Client: The target is a flavodoxin family protein from bacteria, and the binder is an 89-residue minibinder.
Target sequence: MAILGISGSPKKGGNTDRMIQALLEKSGKETEFVNLSRLKFDPCRGCCHLCASTNMCGIKDGLHPYLALVRDAEALVLGTPYQMGHPTGFMFNFITRLECFHHAHIALLKKPAVLVSAGSQKKEMQLRKGIPRFETMVTHGDQIKPLGHIYYNSQSPPCLRCGEGQNCKVGGYWKYVVDRDEDFLNKTEVSTDLIKSWEDDPELVEEVDLYGTILKEM
Starting binder sequence: SKRAAREEIFDMLDDAYDVFRRVARIDDDERFEKALKASMEALLRRFPGKRRLGRLLLLHFGRQFFSARQRKIFLKVYRPFKRRDEAAS

Predicted complex (target, then binder):
């Protein structure tokens, strides 16, 4: 298996998942995809002595089989939406389990990865928050080599699903999508019908084509 | 070899990233445009077997690092550059 795609999205089949899957498809290589929310697994427990000599985690949970795939893949595609300006808890817990790979030896040194992230805020805002946080998570310790980082402003905060979004002046939809424009909010029915797809954004399609082509040519 | 091809891709990505990041720091429009043209030519010349990928990387990093003002200059330069490069291949 040449490329492993891993999603930290709590929602299966959402924009993050589909962007990862499009990169894997464009690569034309043997691939596997997993959404971490489908797995039952724990974060690293800090035991260290159980993994240091083998560079493999001793915790035998739903994530364990995928750790060998991470080690052996020629490249990774790692994708996550942002929660609170940070990768999801699923993605973060997964990254902590990679601790096993940088004891005495850095098993993932320079392993190529395409990073994918999504949020409801403009990229300029995320350049100070989620984007560098995600990049640091994969480069610190394990020294994975990011080939690039695709950020999609999905404009799809939880407000679209919560049932209170039409009258809310607290949530992310009001603040970051509507940009506090009351006239715009009043003209728009807040619902899941407003959820956008990355496939309709020509710049995102072009970025996915670029990084998929890079994965193909490796 | 797989290793040699992978290392060429790494070099290409690093070169394009570093060069355009530095070009983006040039405040003078005339100097920016001159450096931009030289950088685009140098990248594609260094990686002649991957010209299409090189052009895509230039477009991507230009959008990533350049201000709105710089992007206008970049696209004005890039479109004729792309056409000439495609015609030559």
């Amino acid at each position: 298996m040449a490329i492993l795609g891993i999603s930290g999205s709590p929602k299966k089949g959402g924009n993050t998942d589909r962007m990862i899957q499009a990169l894997l498809e464009k690569s034309g290589k043997e691939t596997e995809f997993v959404n971490l929310s489908r797995l039952k697994f724990d974060p690293c427990r800090g035991c260290c002595h159980l993994c240091a000599s083998t560079n493999m985690c001793g915790i035998k949970d739903g994530l364990h089989p995928y750790l060998a795939l991470v080690r052996d893949a020629e490249a990774l595609v790692l994708g996550t939406p942002y929660q609170m300006g940070h990768p999801t808890g699923f993605m973060f817990n997964f990254i902590t389990r990679l601790e096993c790979f940088h004891h005495a030896h850095i098993a993932l040194l320079k392993k190529p990865a395409v990073l994918v992230s999504a949020g409801s805020q403009k990229k300029e805002m995320q350049l100070r928050k989620g984007i560098p946080r995600f990049e640091t998570m994969v480069t610190h310790g394990d020294q994975i080599k990011p080939l690039g980082h695709i950020y999609y402003n999905s404009q799809s905060p939880p407000c679209l699903r919560c049932g209170e979004g039409q009258n809310c002046k607290v949530g992310g939809y009001w603040k970051y999508v509507v940009d506090r424009d009351e006239d715009f909010l009043n003209k728009t029915e807040v619902s899941t019908d407003l959820i956008k797809s990355w496939e309709d954004d020509p710049e995102l399609v072009e970025e996915v084509d670029l990084y998929g082509t890079i994965l193909k040519e490796m | 070899s797989k290793r040699a091809a992978r290392e060429e891709i790494f070099d290409m990505l690093d070169d394009a990233y570093d060069v355009f990041r530095r070009v983006a720091r040039i405040d003078d429009d005339e100097r920016f445009e001159k450096a931009l043209k030289a950088s685009m030519e140098a990248l594609l010349r260094r990686f002649p077997g991957k010209r299409r990928l090189g052009r895509l990387l230039l477009l991507h990093f230009g959008r990533q690092f350049f201000s709105a003002r710089q992007r206008k200059i970049f696209l004005k330069v890039y479109r004729p550059f792309k056409r000439r490069d495609e015609a030559a291949s």
Everything said here about structure or binding is computed from predicted interfaces, and none of it has been measured. The first round makes one substitution in the binder, L57G, in helix 3. What does removing that side chain do?

Consultant: Predicted affinity is lower, so the starting design remains the baseline. The model has no trustworthy placement for the binder on the target, either before or after the substitution, so there are no contacts to compare. A plausible reason is general: glycine has no side chain to offer a greasy contact, and it tends to loosen a helix.

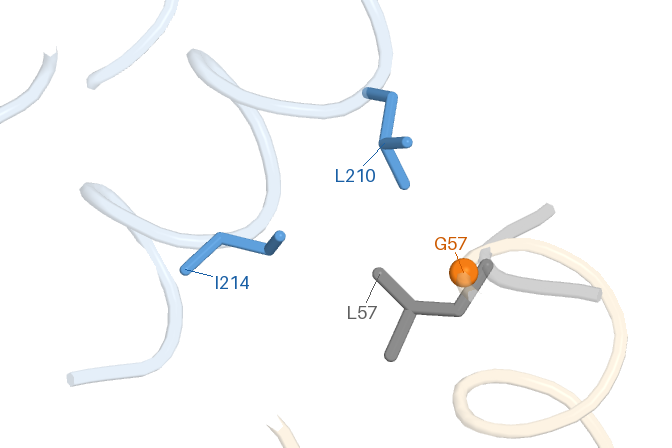
L57G on the binder, with the old side chain in gray, the new residue in orange and target residues L210 and I214 in blue. Only one of the repeated predictions is pictured each time, with dashes for its possible hydrogen bonds; the text counts only contacts that most of the models share.

Client: The second round leaves L57 alone and turns to helix 1 with F10D. A large aromatic ring becomes a short, negatively charged side chain. How does that fare?

Consultant: The model rates F10D less likely to bind than the baseline, which stays unchanged. Again neither version is placed with confidence, so what F10 touches, and what D10 might touch instead, can't be read from this round. The likely difficulty is that aspartate carries a charge that is costly to bury, whereas phenylalanine is at home in a greasy contact.

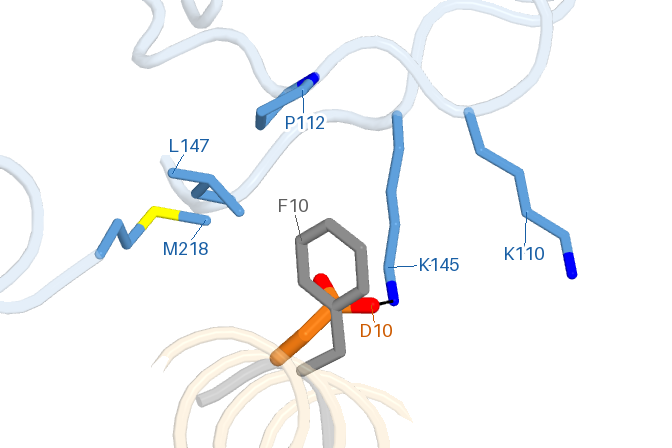
F10D on the binder, drawn with target residues K110, P112, K145, L147 and M218.

Client: Now two substitutions arrive together: R6F in helix 1 and L53I in helix 3. One trades a positive charge for an aromatic ring, and the other only reshapes a greasy side chain. Does the pair help?

Consultant: The pair is expected to reduce affinity, and the baseline stands. With no dependable pose on either side of the comparison, the contacts explain nothing here. R6F is the more drastic change, since it removes a charge, but the two were tried only as a pair, so the loss can't be assigned to either.

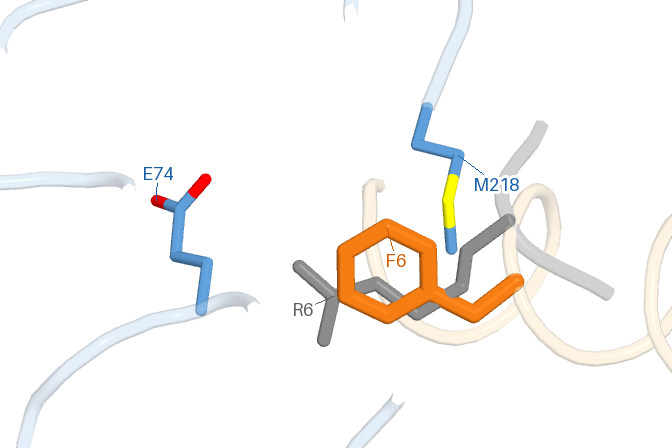
R6F on the binder, drawn with target residues E74 and M218.

Client: The next round also pairs helix 1 with helix 3. R6W puts a still larger aromatic at position 6, and L59R puts a positive charge where a leucine was. What happens?

Consultant: By the model, this version is less likely to bind, and it is not carried forward. The binding pose remains uncertain throughout. One possible reason is that L59R places a charge where the helix may need a greasy side chain for its own packing, but R6W changes at the same time and could be equally responsible.

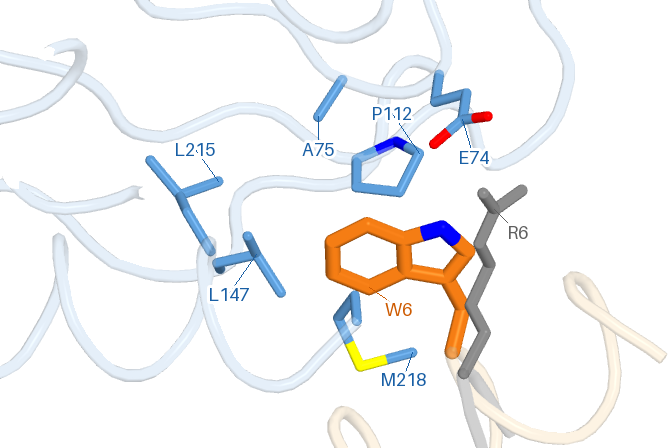
R6W on the binder, drawn with target residues E74, A75, P112, L147, L215 and M218.

Client: Position 10 comes up again, this time with F10E, whose acid sits on a longer side chain than aspartate's. It is joined by L56Y in helix 3. Is the outcome any different?

Consultant: Predicted affinity drops below the baseline once more, so neither substitution is kept. No contacts can be read with confidence. Glutamate shares aspartate's negative charge, and the same burial cost may apply, though L56Y clouds the comparison.

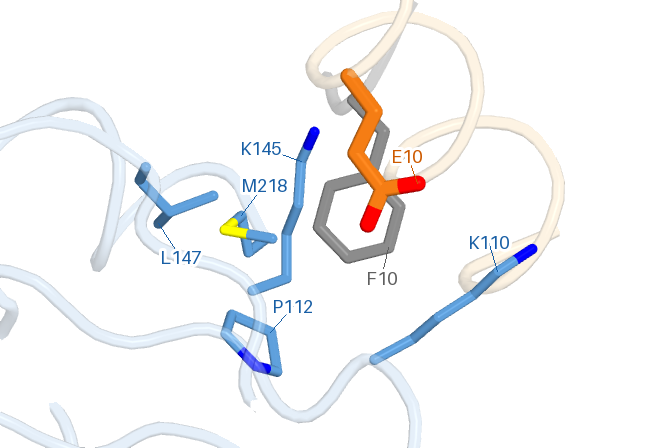
F10E on the binder, drawn with target residues K110, P112, K145, L147 and M218.

Client: Position 56 is now changed alone, with L56R. A greasy side chain in helix 3 becomes a long, positively charged one. What does the model say?

Consultant: Predicted affinity is far higher, and L56R becomes part of the new baseline. The binder now has a readable interface. R56 forms salt bridges with the target's E206 and D209, and its long side chain also lies against D209 and L210. Opposite charges probably account for much of the gain: arginine can pair with those two acids, and leucine cannot.

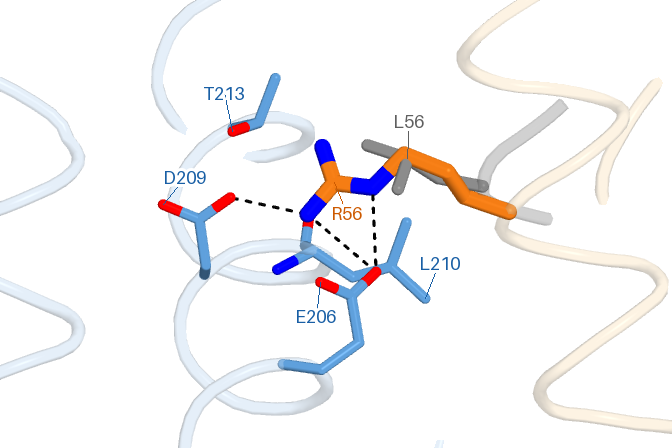
L56R on the binder, drawn with target residues E206, D209, L210 and T213.

Client: With R56 in place, the next round combines L57H in helix 3 with R71H in helix 4. What were those two residues doing, and can histidine take over?

Consultant: This pair is expected to reduce affinity severely, so the baseline keeps L57 and R71. Before the change, L57 rests against the target's L210, while R71 makes only a marginal contact with E124. Afterward the confident pose is gone. Swapping greasy leucine for polar histidine is a reasonable suspect, given how little R71 contributes, but the round doesn't separate the two.

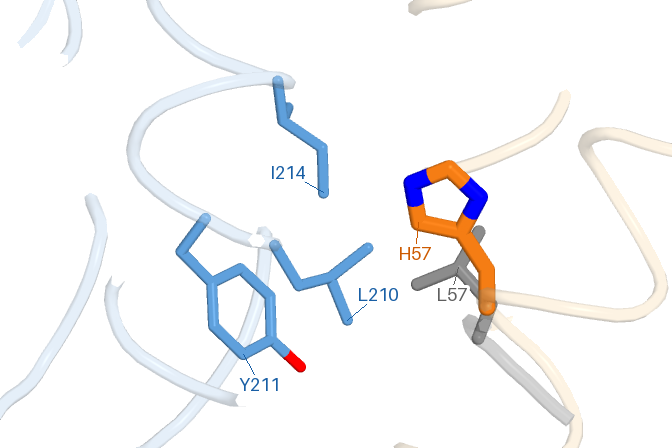
L57H on the binder, drawn with target residues L210, Y211 and I214.

Client: Suppose position 57 stays greasy but gets bigger. L57F is made alone. Does the aromatic ring find more to hold?

Consultant: It does find more, yet the model makes this design much less likely to bind, and L57 stays. F57 packs against L210, Y211 and I214, where leucine reached only L210, and the binder's I9 also gains a contact with I214. The contact list therefore doesn't explain the loss. Perhaps the bulkier ring fits only at a cost elsewhere, which a list of neighbors would not show.

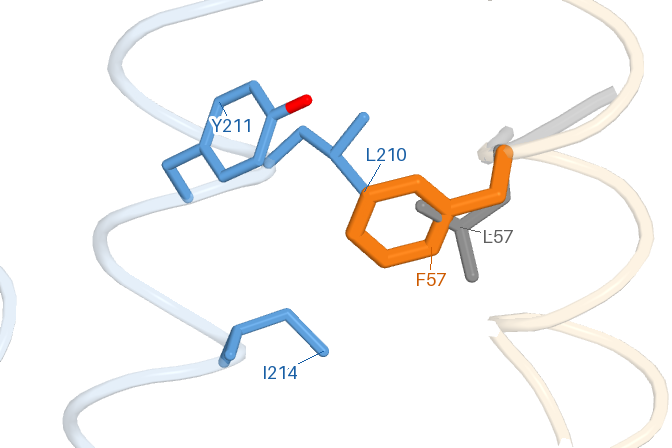
L57F on the binder, drawn with target residues L210, Y211 and I214.

Client: The following round pairs Y17H in helix 1 with S67T in a loop. Do these residues even meet the target?

Consultant: Neither has a steady contact with it, before or after, but predicted affinity is higher and both substitutions join the baseline. The contacts offer no reason. An indirect effect on the binder's own fold is possible, and the pair leaves open which substitution matters.

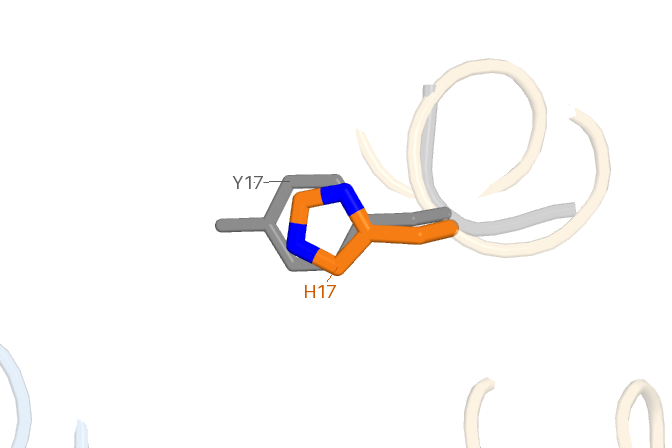
Y17H on the binder, with no target residue close enough to be drawn.

Client: Back to helix 1 for L13H, a single substitution. Histidine is polar and can hydrogen-bond. Is that useful here?

Consultant: Predicted affinity falls far below the baseline, which keeps L13. The leucine packs against the target's L147 and I214. Histidine does gain a hydrogen bond to the backbone of L147 and touches Y211, but it gives up I214. Farther away, binder residue R63 loses its salt bridge with E203, and Q64 loses its hydrogen bond to the backbone of H149. One new polar contact probably doesn't repay those losses.

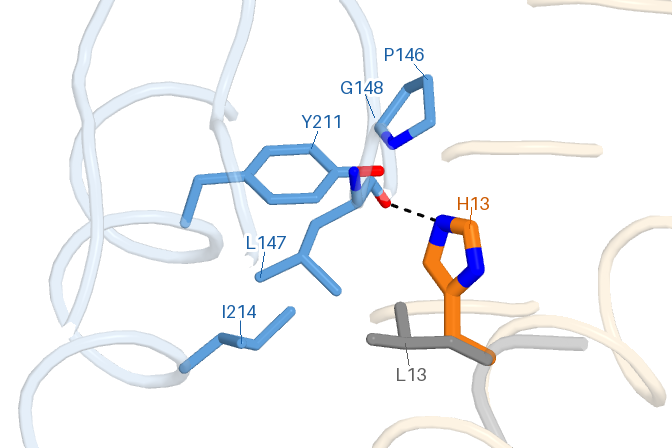
L13H on the binder, drawn with target residues P146, L147, G148, Y211 and I214.

Client: Two positions return together: R6Y in helix 1 and L57M in helix 3. Tyrosine is aromatic but has a polar end, and methionine is greasy and flexible. How does the pair do?

Consultant: The model puts this pair well below the baseline, so R6 and L57 both remain. R6 lies against P112 and M218, while Y6 keeps only M218. At position 57 the contact shifts from L210 to I214. Two other binder contacts vanish as well: F10 with K145, and L53 with I214. The loss fits a thinner interface, though its origin can't be pinned on one substitution.

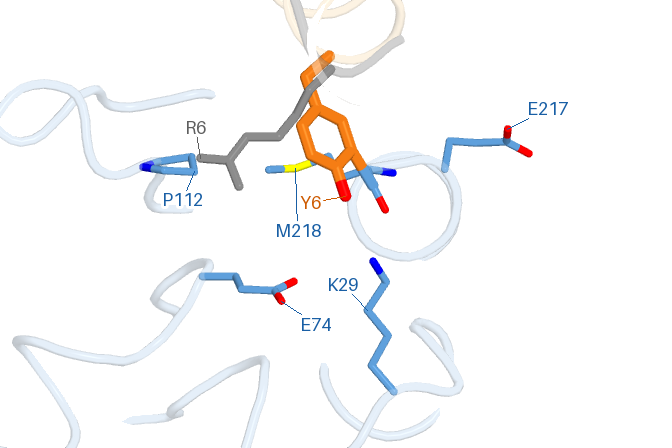
R6Y on the binder, drawn with target residues K29, E74, P112, E217 and M218.

Client: Next come F10T and R56E. The first shrinks a large greasy side chain, and the second reverses the charge at position 56. What follows?

Consultant: A large loss of affinity is expected, and neither substitution is carried forward. F10 packs against P112, K145, L147 and M218, but T10 has only glancing contact with L147 and M218. R56 loses its salt bridges with E206 and D209, leaving E56 with a faint touch on L210. Like charges repel, so glutamate facing two acids is a likely contributor, alongside the lost packing at position 10.

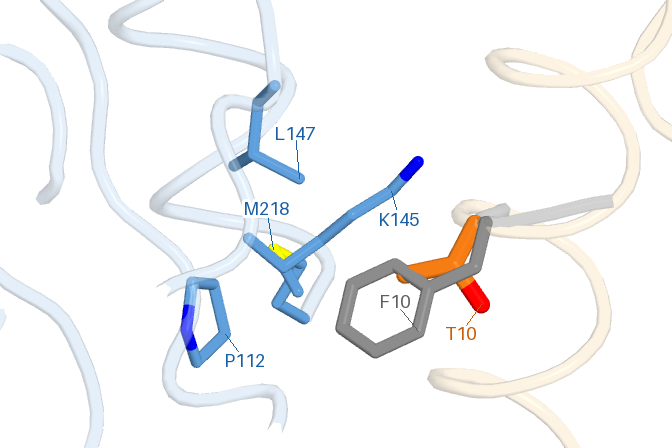
F10T on the binder, drawn with target residues P112, K145, L147 and M218.

Client: The same position 10 now gets a milder change, F10L, along with L57V. Both replacements are greasy but smaller. Better or worse?

Consultant: Predicted affinity is higher, and both substitutions enter the baseline. On direct contacts alone that is surprising: L10 keeps only M218 from F10's four partners, and V57 makes just light contact with L210 and I214. Elsewhere, binder residue R6 gains a hydrogen bond to the backbone of E74. Smaller side chains may let the helices settle more comfortably, but the contacts only partly account for the gain, and credit can't be divided between the two.

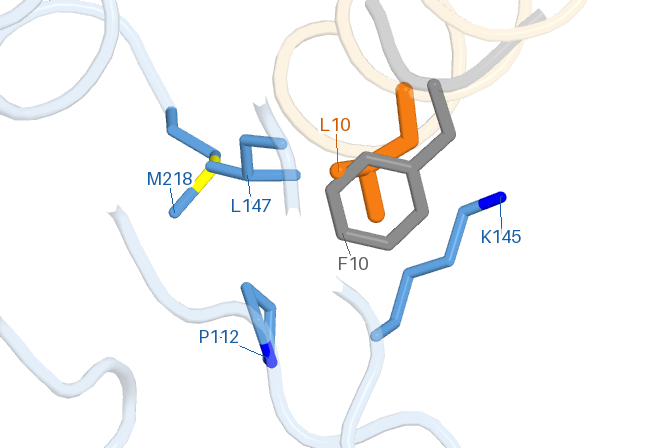
F10L on the binder, drawn with target residues P112, K145, L147 and M218.

Client: From that baseline, Q64L is made alone in helix 3. It swaps a polar side chain for a greasy one of similar size. What changes?

Consultant: The design becomes far less likely to bind, by the model, and Q64 is retained. The glutamine packs against L127 and hydrogen-bonds to the backbone of H149. L64 brushes K123, L127, I131 and H149 without settling firmly on any of them. Leucine's side chain can't hydrogen-bond, which probably explains much of the loss.

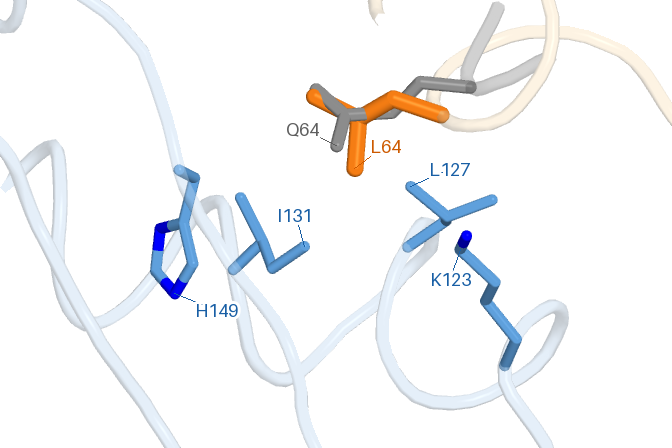
Q64L on the binder, drawn with target residues K123, L127, I131 and H149.

Client: Now R22E in helix 1 is paired with H60Q in helix 3. The first reverses a charge, and the second exchanges one polar side chain for another. Where does that lead?

Consultant: Affinity is predicted to be lower, so the baseline keeps R22 and H60. Position 22 has no steady target contact in either version. H60 packs against E207, L210 and Y211 and hydrogen-bonds to Y211. Q60 keeps the packing but moves its hydrogen bond to E207. That exchange may be unfavorable, but R22E could also matter indirectly, through charge.

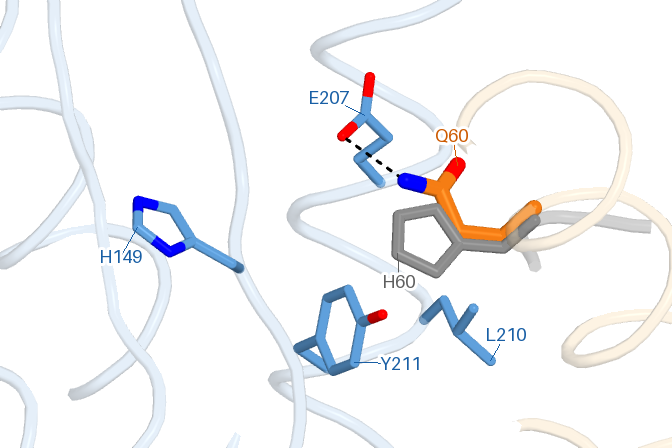
H60Q on the binder, drawn with target residues H149, E207, L210 and Y211.

Client: H60Q appears again, now with D14S in helix 1 in place of R22E. Serine is small and uncharged. Does the new partner change the result?

Consultant: The predicted loss is large this time, and the baseline again stands. D14 holds a salt bridge with the target's K145, while S14 only grazes that lysine. Q60 makes the same contacts as in the previous round. Losing the charge pair is therefore a likely reason for the steeper drop, although D14S was never tried alone.

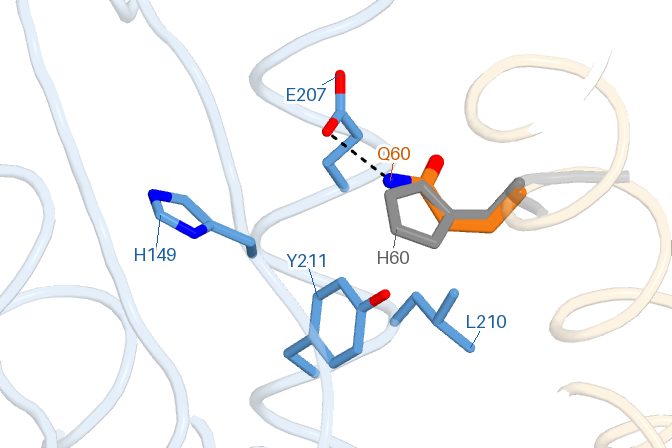
H60Q on the binder, drawn with target residues H149, E207, L210 and Y211.

Client: Which design is the overall best, then?

Consultant: It is the baseline carrying L56R, Y17H, S67T, F10L and L57V, with a confident modelled interface and far higher predicted affinity than the starting design.
Final binder sequence: SKRAAREEILDMLDDAHDVFRRVARIDDDERFEKALKASMEALLRRFPGKRRLGRRVLLHFGRQFFTARQRKIFLKVYRPFKRRDEAAS

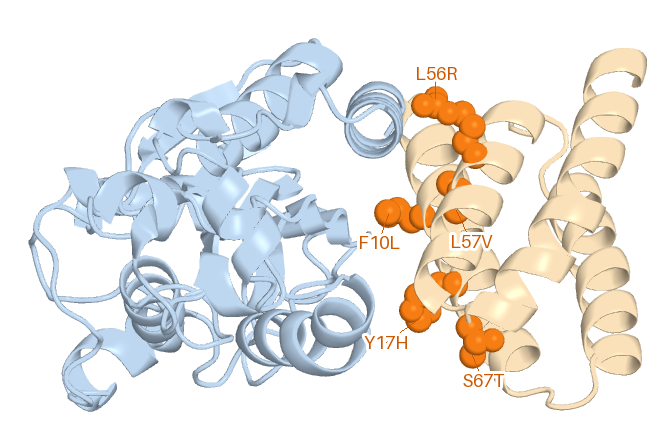
The whole final complex, with the target in pale blue, the binder in pale orange and the side chains that differ from the start as orange spheres.

Client: What does this target want from a binder?

Consultant: The predictions favor two binder helices, 1 and 3, that mix greasy contacts with well-placed charges. The clearest lesson is at position 56, where arginine answers the target's acids E206 and D209. Avoid an acid there. K50 plays a similar part in the final model, pairing with E217, though it was never varied. D14 supplies the opposite charge for K145 and looks worth keeping.

Position 13 favors a greasy leucine against L147 and I214, and position 64 favors glutamine, which can both pack and hydrogen-bond. Each of those rests on a single substitution tested alone. Position 10 favors a greasy side chain and disfavors acids. Position 57 accepts valine alongside F10L, while glycine and phenylalanine each lose alone, so extra contact is no guarantee of a better design.

Some advice stays tentative. Keep arginine at position 6, since phenylalanine, tryptophan and tyrosine all appear in losing pairs, and keep histidine at 60, since glutamine does too. The gain from Y17H with S67T remains unexplained, a reminder that residues away from the interface can still shift a prediction.